User: A glutamate stands out at this site, perched beside a serine on a short loop between helices. The target is a phage tail assembly protein from Pseudomonadota, possibly just one domain of it, and the binder is a nanobody.

Target: MNNETTVTLENPIKRGEQTIEHVALMKPNAGTLRGVSLAAVANSEVDALIKVLPRMTAPMLTEQEVAALELPDLVALAGKVVGFLSPSLVK

Starting nanobody: QLQLQESGPGLVKPSETLSLTCTVSGGSINTVLHAWGWIRQPPGKGLEWIGHIYLLENTDYNPSLENRVTISVDTSKNQFSLKLSSVTAADTAVYYCARFFLYGYGSYYLDYRGQGTLVTVSS

Predicted complex (target, then binder):
């Protein structure tokens, strides 16, 4: 199944015996961005993404899990987030 | 908004090391979707990509220069730098620091560039 709002992790996240292989991203709203600079998110600043991704992922990722993502997975998730805010930046 | 400014000596002697710093203001260099790097334009020639660094420590260099190039980051100063060793007159060029958008497996777009600084390699 290929879904533009879903990322398949190259390096699945483990939670005990559970494994997260697919992460769906929900379109952000003002609450998603509360306390986080829109400019920082739009520029893919790491600290901003660590705060925002937990608020817009299903299953909901923790800040610790986001901070520990392998580079390909972090890039894929960041691309989806920026795509919601500024589609022209990802062309 | 985001600004990139090159600094460093404008004159370098042959066989020495060219050293430039790019100061980034109006935004953080610690970003996921960007690479920070250097391009140059020798007199009368087109732009040449030198290399870039992304996620603070991952480097890609132009194969023709890779044995002589080091790009590094100083996050405490929000700066990145270029060192090009063993320079010759062929390295005389306008050097630009730049931000590249690196979204989508190997796709690169230059979206911000400094004013450029002329570095002359001369005895």
């Amino acid at each position: 199944m290929n879904n533009e709002t879903t990322v398949t992790l190259e390096n699945p996240i483990k939670r005990g015996e559970q494994t997260i292989e697919h992460v769906a991203l929900m379109k952000p709203n003002a609450g998603t961005l509360r306390g986080v600079s829109l400019a920082a998110v739009a520029n893919s600043e790491v600290d901003a993404l660590i705060k925002v991704l937990p608020r817009m992922t299903a299953p909901m990722l923790t800040e610790q899990e986001v901070a520990a993502l392998e580079l390909p997975d972090l890039v894929a998730l960041a691309g989806k987030v920026v795509g919601f805010l500024s589609p022209s930046l990802v062309k | 908004q985001l600004q990139l400014q090159e600094s460093g000596p404008g004159l370098v002697k042959p066989s020495e090391t060219l050293s430039l710093t790019c100061t980034v203001s109006g935004g953080s260099i610690n970003t996921v979707l960007h690479a920070w790097g250097w391009i140059r334009q020798p007199p009368g020639k087109g732009l040449e990509w030198i290399g870039h660094i992304y996620l603070l420590e991952n480097t890609d260099y132009n194969p023709s220069l890779e044995n002589r190039v080091t790009i590094s980051v100083d996050t405490s100063k929000n700066q990145f730098s270029l060192k090009l060793s063993s320079v010759t007159a062929a390295d005389t060029a306008v050097y630009y620091c730049a931000r590249f958008f690196l979204y989508g497996y190997g796709s690169y777009y230059l979206d911000y560039r400094g004013q450029g600084t002329l570095v002359t390699v001369s005895s």

How are substitutions judged?

Reply: Every structure and outcome here is computed rather than measured, with effects on binding inferred from modelled complexes. Numbering is sequential along each chain, not by an antibody scheme, and residues are the nanobody's unless marked as the target's.

User: What happens with L56S, in CDR2?

Reply: The starting nanobody has no reliable placement on the target, so L56 has no assignable contacts. The substitution is predicted to be advantageous and gives us the current lead. S56 just grazes target L71. A smaller, polar side chain may let the loop settle, though so faint a contact explains little.

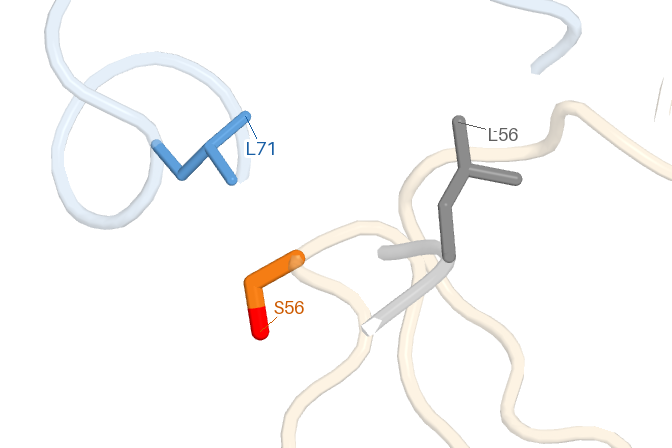
L56S near target L71, with the old binder laid onto the new pose, the old side chain gray, the new one orange and target residues blue. Only one of the repeated predictions is pictured each time, with dashes for its possible hydrogen bonds; a bond that most other predictions lack is treated as absent in the text.

User: And G27E, in CDR1?

Reply: G27 lightly brushes target E45. The predicted effect is strongly negative, so the lead is unchanged. The variant has no dependable pose, perhaps because the new carboxylate repels target E45 or the loop needs glycine's flexibility.

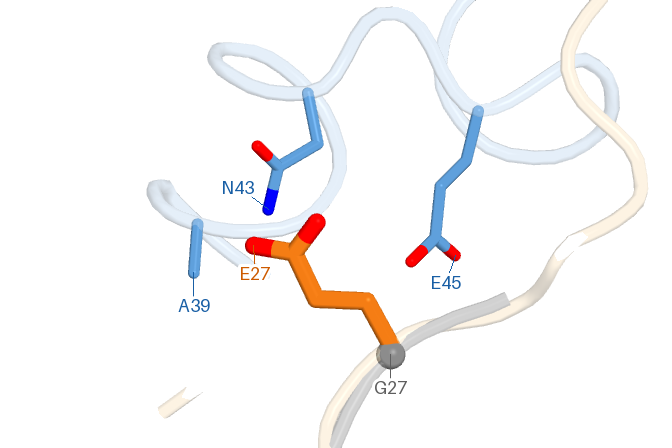
G27E laid onto the earlier pose, with target A39, N43 and E45.

User: What about T31R+Y105K?

Reply: T31 in CDR1 rests against target N43, S44 and E45, and Y105 in CDR3 against target K91. The pair underperforms badly in silico and is dropped. No convincing complex emerges. Arginine may crowd the target's loop, or lysine may repel target K91.

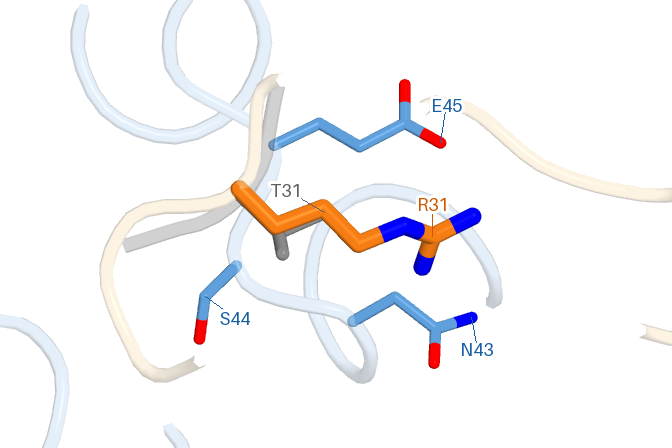
T31R with target N43, S44 and E45.

User: How does T31V+V32K+L33Y fare?

Reply: T31 lies along the target's loop, while V32 and L33 hydrogen-bond through their backbones to target S44. V32 also nestles among target V46, L49, L74, V75 and A78, and L33 meets target S44, V75, A78, G79 and V82. By the model, this variant is far less likely to bind, and the lead stays. Its placement becomes uncertain. Burying lysine in a hydrophobic pocket is a plausible cause, though the trial isolates nothing.

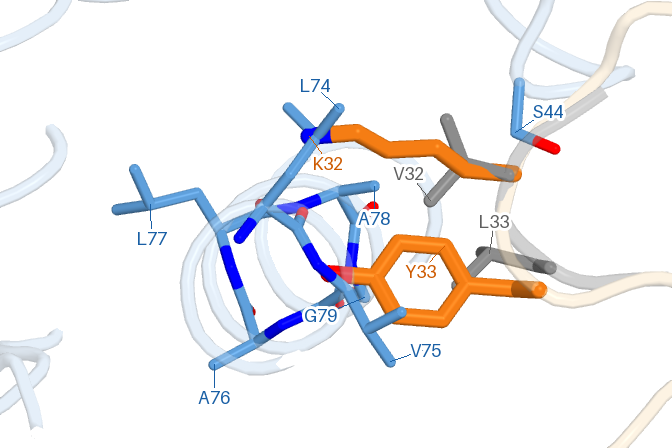
V32K and L33Y laid onto the earlier pose, with target S44 and L74 through G79.

User: What does G104P+Y109R do in CDR3?

Reply: G104 has no consistent target contact, and Y109 skims target L89. The pair outperforms the current lead in silico and replaces it. Neither new residue holds a contact, while L33 loses target V75 and Y103 loses target G79. The contacts don't explain the gain; proline might stiffen the loop usefully.

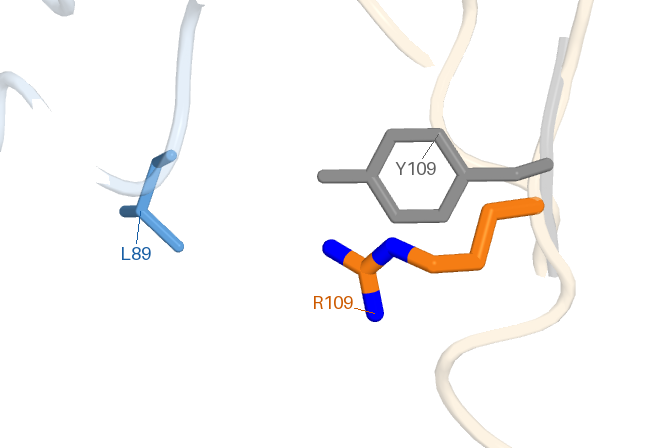
Y109R with target L89.

User: And H34Y+Y108F?

Reply: H34 in CDR1 leans on target N43, while Y108 in CDR3 has no regular target partner. The pair is predicted to be very damaging and is discarded. The model cannot place it reliably. A larger ring at 34 or the missing hydroxyl at 108 could disturb this lead's loops.

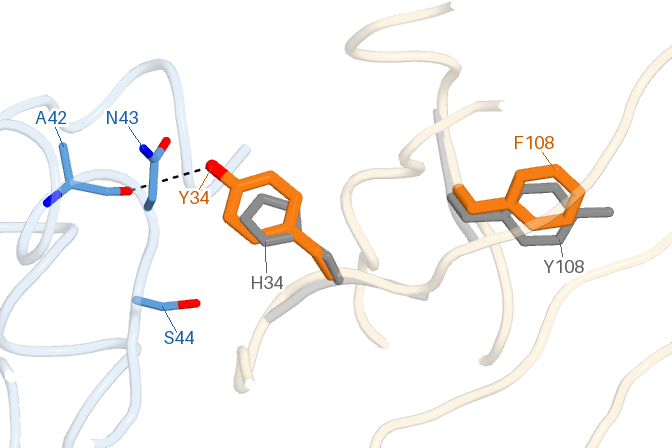
H34Y+Y108F with target A42, N43 and S44.

User: What about V32L alone?

Reply: V32 bonds through its backbone to target S44 and sits among target L49, L74, V75 and A78. Leucine is predicted to be tolerated, with no clear gain, so valine stays. L32 keeps those contacts and adds target V46, suggesting that the pocket accepts a slightly larger aliphatic group without rewarding it.

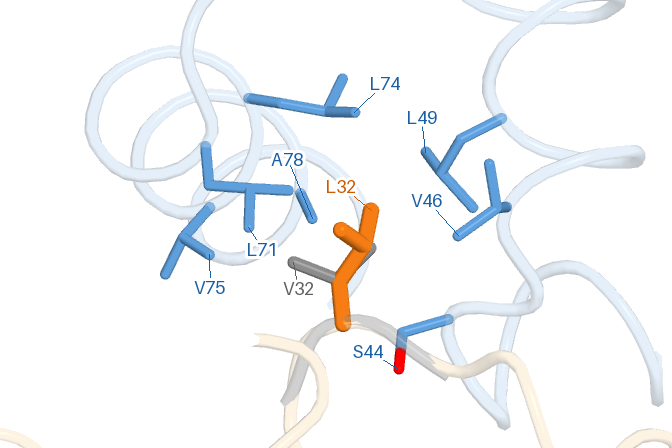
V32L with target S44, V46, L49, L71, L74, V75 and A78.

User: And T31A+V32L?

Reply: T31 touches target N43, S44 and E45, and V32 occupies the pocket. The predicted effect is negative, and the lead holds. L32 behaves as before, but A31 hardly reaches its partners. H34 gains hydrogen bonds to target N43 and S44, and F101 meets target L89. Since V32L alone is neutral, losing threonine's packing is the likely cost.

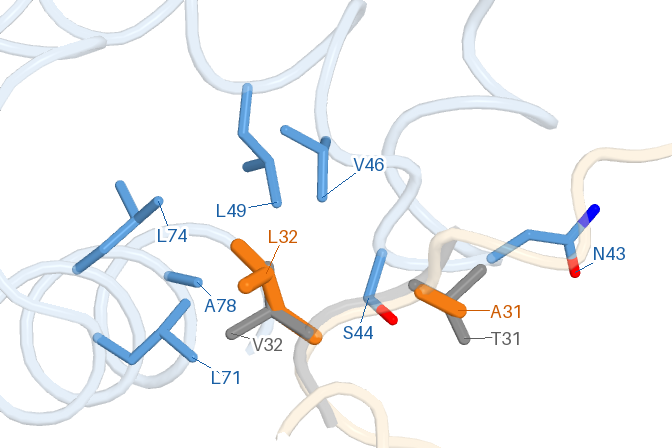
T31A+V32L with target residues including N43, S44, V46 and L49.

User: How about S28G+S56G?

Reply: S28 in CDR1 lies against target E45 and bonds to it through the backbone; S56 grazes target L71. The variant underperforms severely in silico and is set aside. G28 keeps only the hydrogen bond and G56 loses its contact, although V32 gains target V46, and Y54 and L55 gain target L71. Two glycines may leave the loops too mobile.

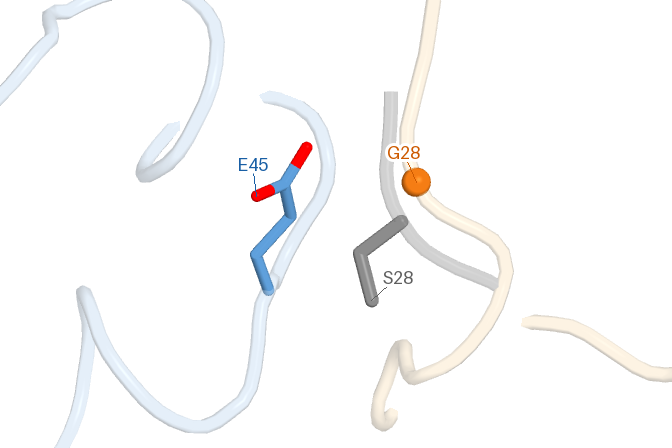
S28G with target E45.

User: What comes of H34F+F101L?

Reply: H34 contacts target N43, and F101 in CDR3 has no lasting target contact in this lead. Binding is much less likely, by the model, so neither is kept. No trustworthy pose remains. Losing histidine's polar atoms or the ring at 101 could be responsible.

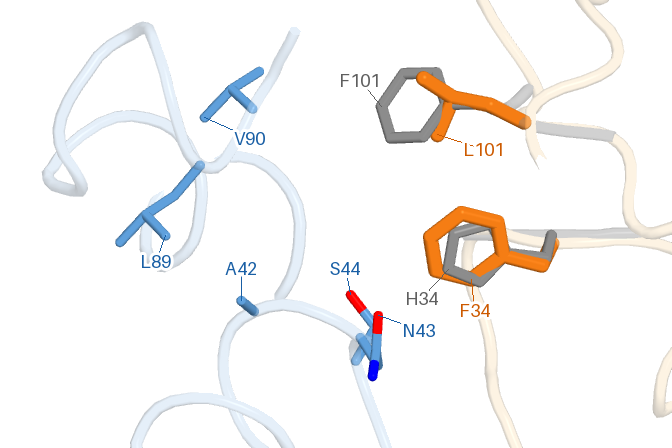
H34F+F101L with target A42, N43, S44, L89 and V90.

User: And D111A, in CDR3?

Reply: D111 makes no stable contact with the target. The substitution is predicted to be highly damaging, and the lead stands. A111 makes none either, while Y105 gains target G79. The contacts don't account for this; aspartate may support the loop's shape in this lead.

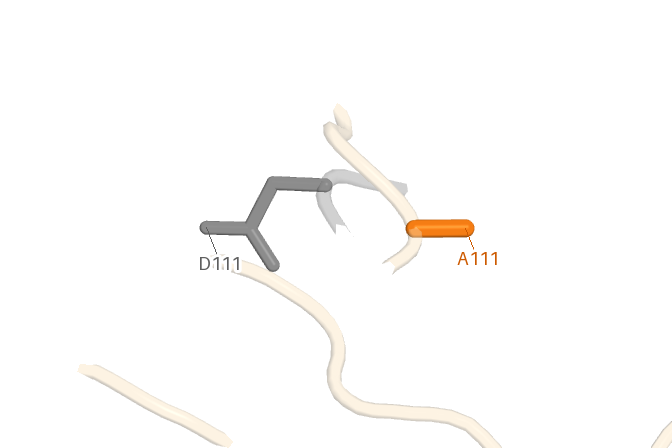
D111A, with no target residue close enough to draw.

User: What does N30R do, in CDR1?

Reply: N30 touches target V46 and shares a backbone-to-backbone hydrogen bond with it. The predicted effect is positive, making this the current lead. R30 keeps the bond but not the packing, and L55 now meets target V46. The benefit may come from a small shift of the loops.

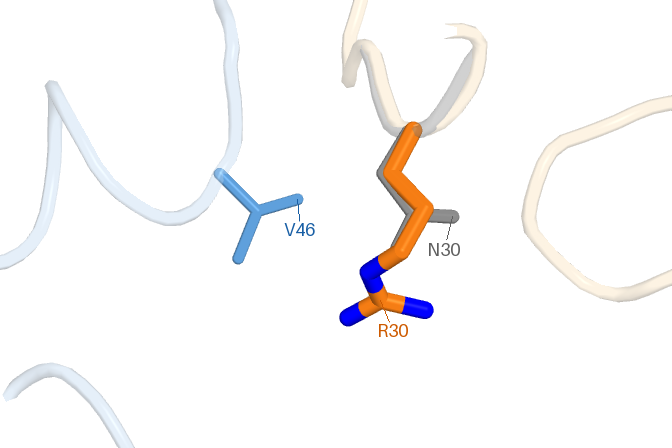
N30R with target V46.

User: What about D111A on this lead?

Reply: D111 still has no persistent target partner. The variant underperforms in silico and is not adopted. A111 gains no contact, so the cause again seems indirect.

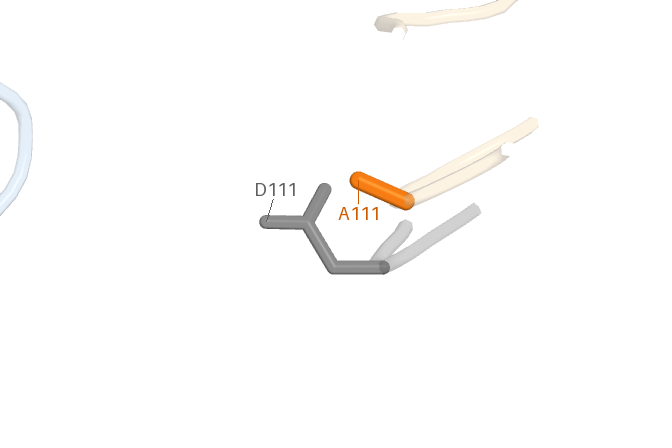
D111A, without any target residue in drawing range.

User: And D60E+Y105P?

Reply: Neither D60 in CDR2 nor Y105 consistently touches the target in this lead. The pair is more likely to bind, by the model, and is carried forward. The new residues also lack contacts, but Y103 regains target G79. Proline may help position CDR3, though its effect cannot be separated from that of D60E.

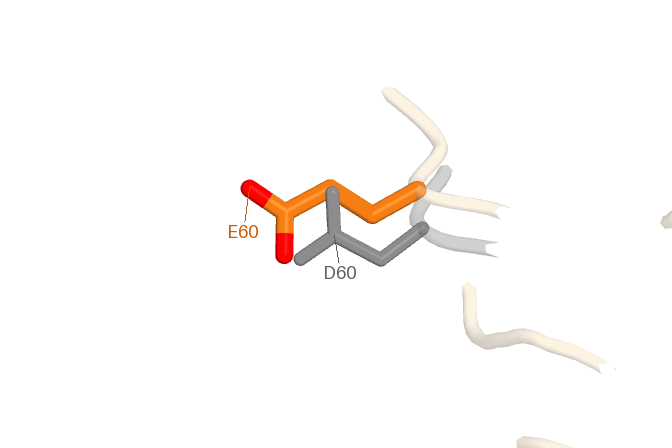
D60E, with no target residue near enough to show.

User: How does R99Q fare, in CDR3?

Reply: R99 hydrogen-bonds to target N43. Glutamine is predicted to be damaging, so arginine remains. Q99 loses the bond, probably because it is too short, and new contacts from V32 to target V46 and Y103 to target V90 apparently fail to compensate.

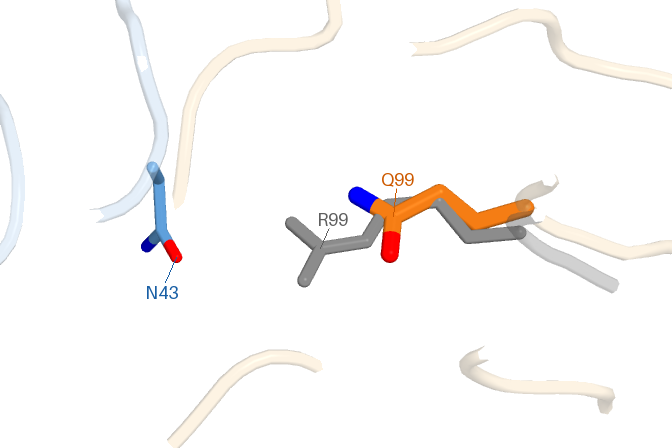
R99Q with target N43.

User: What about H34Y+N58S+D111A?

Reply: H34 rests on target N43, N58 in CDR2 has no firm target contact, and the backbone of D111 now bonds to target K91. The trio outperforms in silico and becomes the current lead. Y34 stays against target N43, while S58 and A111 hold no contacts. R30 gains packing with target V46 and a salt bridge to target D47, and Y103 reaches target V90, which may explain the gain. H34Y and D111A both appear in earlier losing trials, so their effects may depend on the surrounding sequence.

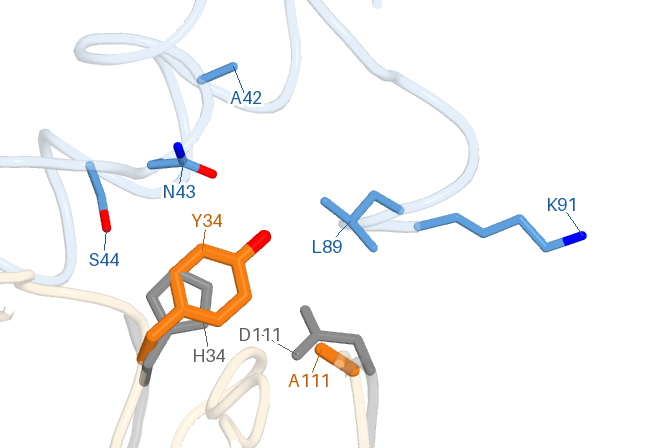
H34Y and D111A with target A42, N43, S44, L89 and K91.

User: And I29V+R30I+A35S, all in CDR1?

Reply: I29 and A35 have no sustained target contacts, whereas R30 engages target V46 and D47. The predicted effect is negative, leaving the lead in place. I30 keeps the backbone bond and packing with target V46 but cannot form the salt bridge, and L55 loses target V46. The missing charge is a reasonable suspect, though the other substitutions could contribute.

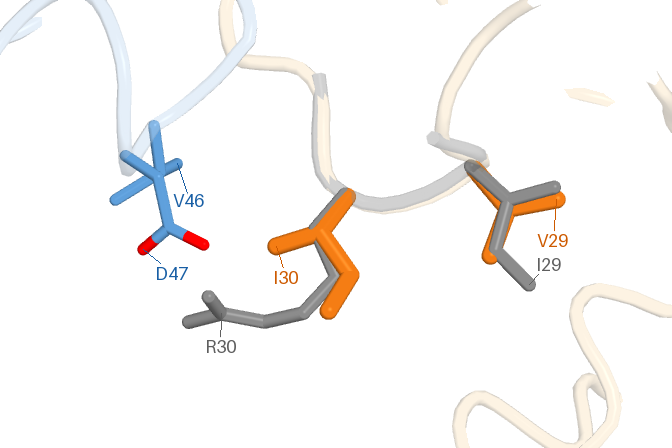
I29V and R30I with target V46 and D47.

User: What happens with R30N+V32L+Y34H?

Reply: R30 holds target V46 and D47, V32 fills the pocket, and Y34 touches target N43. The combination is predicted to be strongly damaging and is rejected. The salt bridge disappears, while the other contacts at these positions persist and L32 adds target V46. T31 gains target N43, L33 trades target V75 for G79, and L55 loses target V46. Since an earlier lead tolerates V32L, the two reversions are the likelier cause.

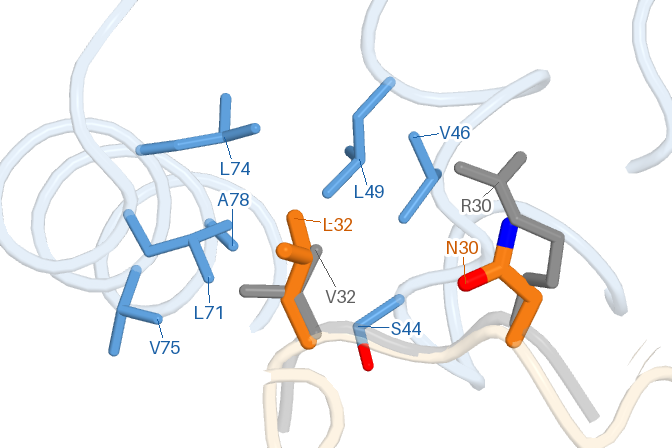
R30N and V32L with target residues including S44, V46, L49 and V75.

User: And G27I+Y34F+F101W?

Reply: G27 brushes target E45, Y34 contacts target N43, and F101 now lies against target L89. The variant underperforms by a wide margin in silico, so the lead is retained. I27 and F34 both touch target N43, and W101 keeps target L89 while bonding to its backbone. V32 gains target V46, and L55 gains target L71. These added contacts don't explain the loss. Strain from replacing glycine would fit the G27E result too, but remains a guess.

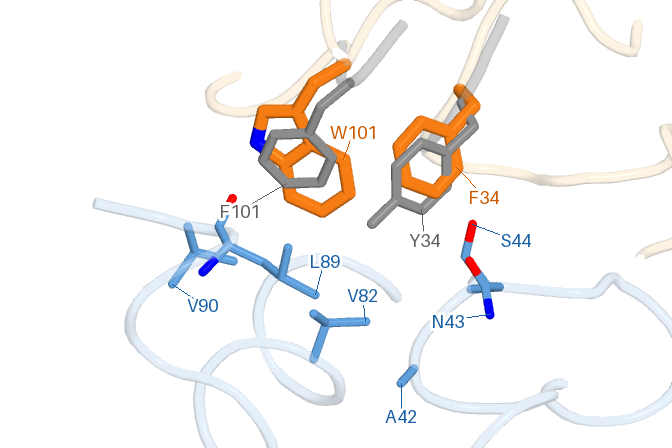
Y34F and F101W with target A42, N43, S44, V82, L89 and V90.

User: Which design is best overall?

Reply: It is the one carrying N30R+H34Y+L56S+N58S+D60E+G104P+Y105P+Y109R+D111A. By the model, it is far more likely to bind than the start, and its interface is predicted with confidence.

Its sequence: QLQLQESGPGLVKPSETLSLTCTVSGGSIRTVLYAWGWIRQPPGKGLEWIGHIYLSESTEYNPSLENRVTISVDTSKNQFSLKLSSVTAADTAVYYCARFFLYPPGSYRLAYRGQGTLVTVSS

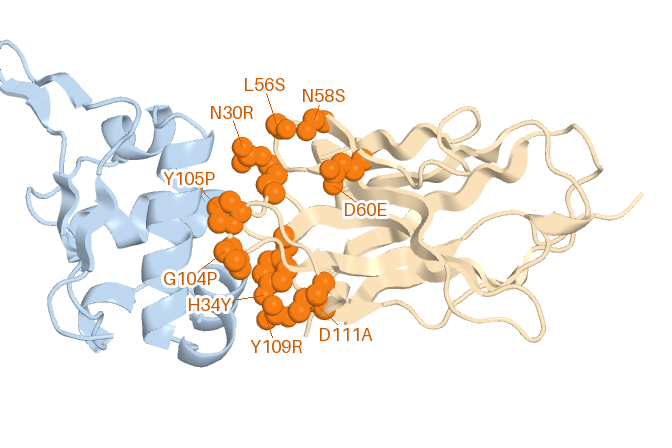
The whole final complex, with the target pale blue, the binder pale orange and side chains that differ from the start as orange spheres.

User: So what does this target want from a binder?

Reply: The predictions favor a CDR1 whose backbone hydrogen-bonds along the target's loop and the adjoining helix: S28 to target E45, R30 to target V46, and V32 and L33 to target S44. They favor valine at 32, with leucine tolerated, in the pocket of target L49, L74, V75 and A78, and hydrophobic L33 beside it reaching target V82. Around that core, they prefer threonine at 31, arginine at 30 opposite target D47 and, in the final context, tyrosine at 34 against target N43.

In CDR3, they favor a long hydrogen-bond donor, R99, for target N43. The modelled interface also places aromatic F101 on target L89 and Y103 on target V75, G79 and V90, with R109 bonding to the backbone of target L89. CDR2 adds L55 against target V46. Prolines at 104 and 105 accompany predicted gains, though neither is tested alone.

The predictions argue against replacing G27 or shortening T31 or R99. With less certainty, because these come in combinations, they also disfavor charge or bulk at 31 to 33, phenylalanine at 34, replacing F101, and glycines at 28 and 56. Overall, they favor preserving the fit of CDR1 over simply adding contacts.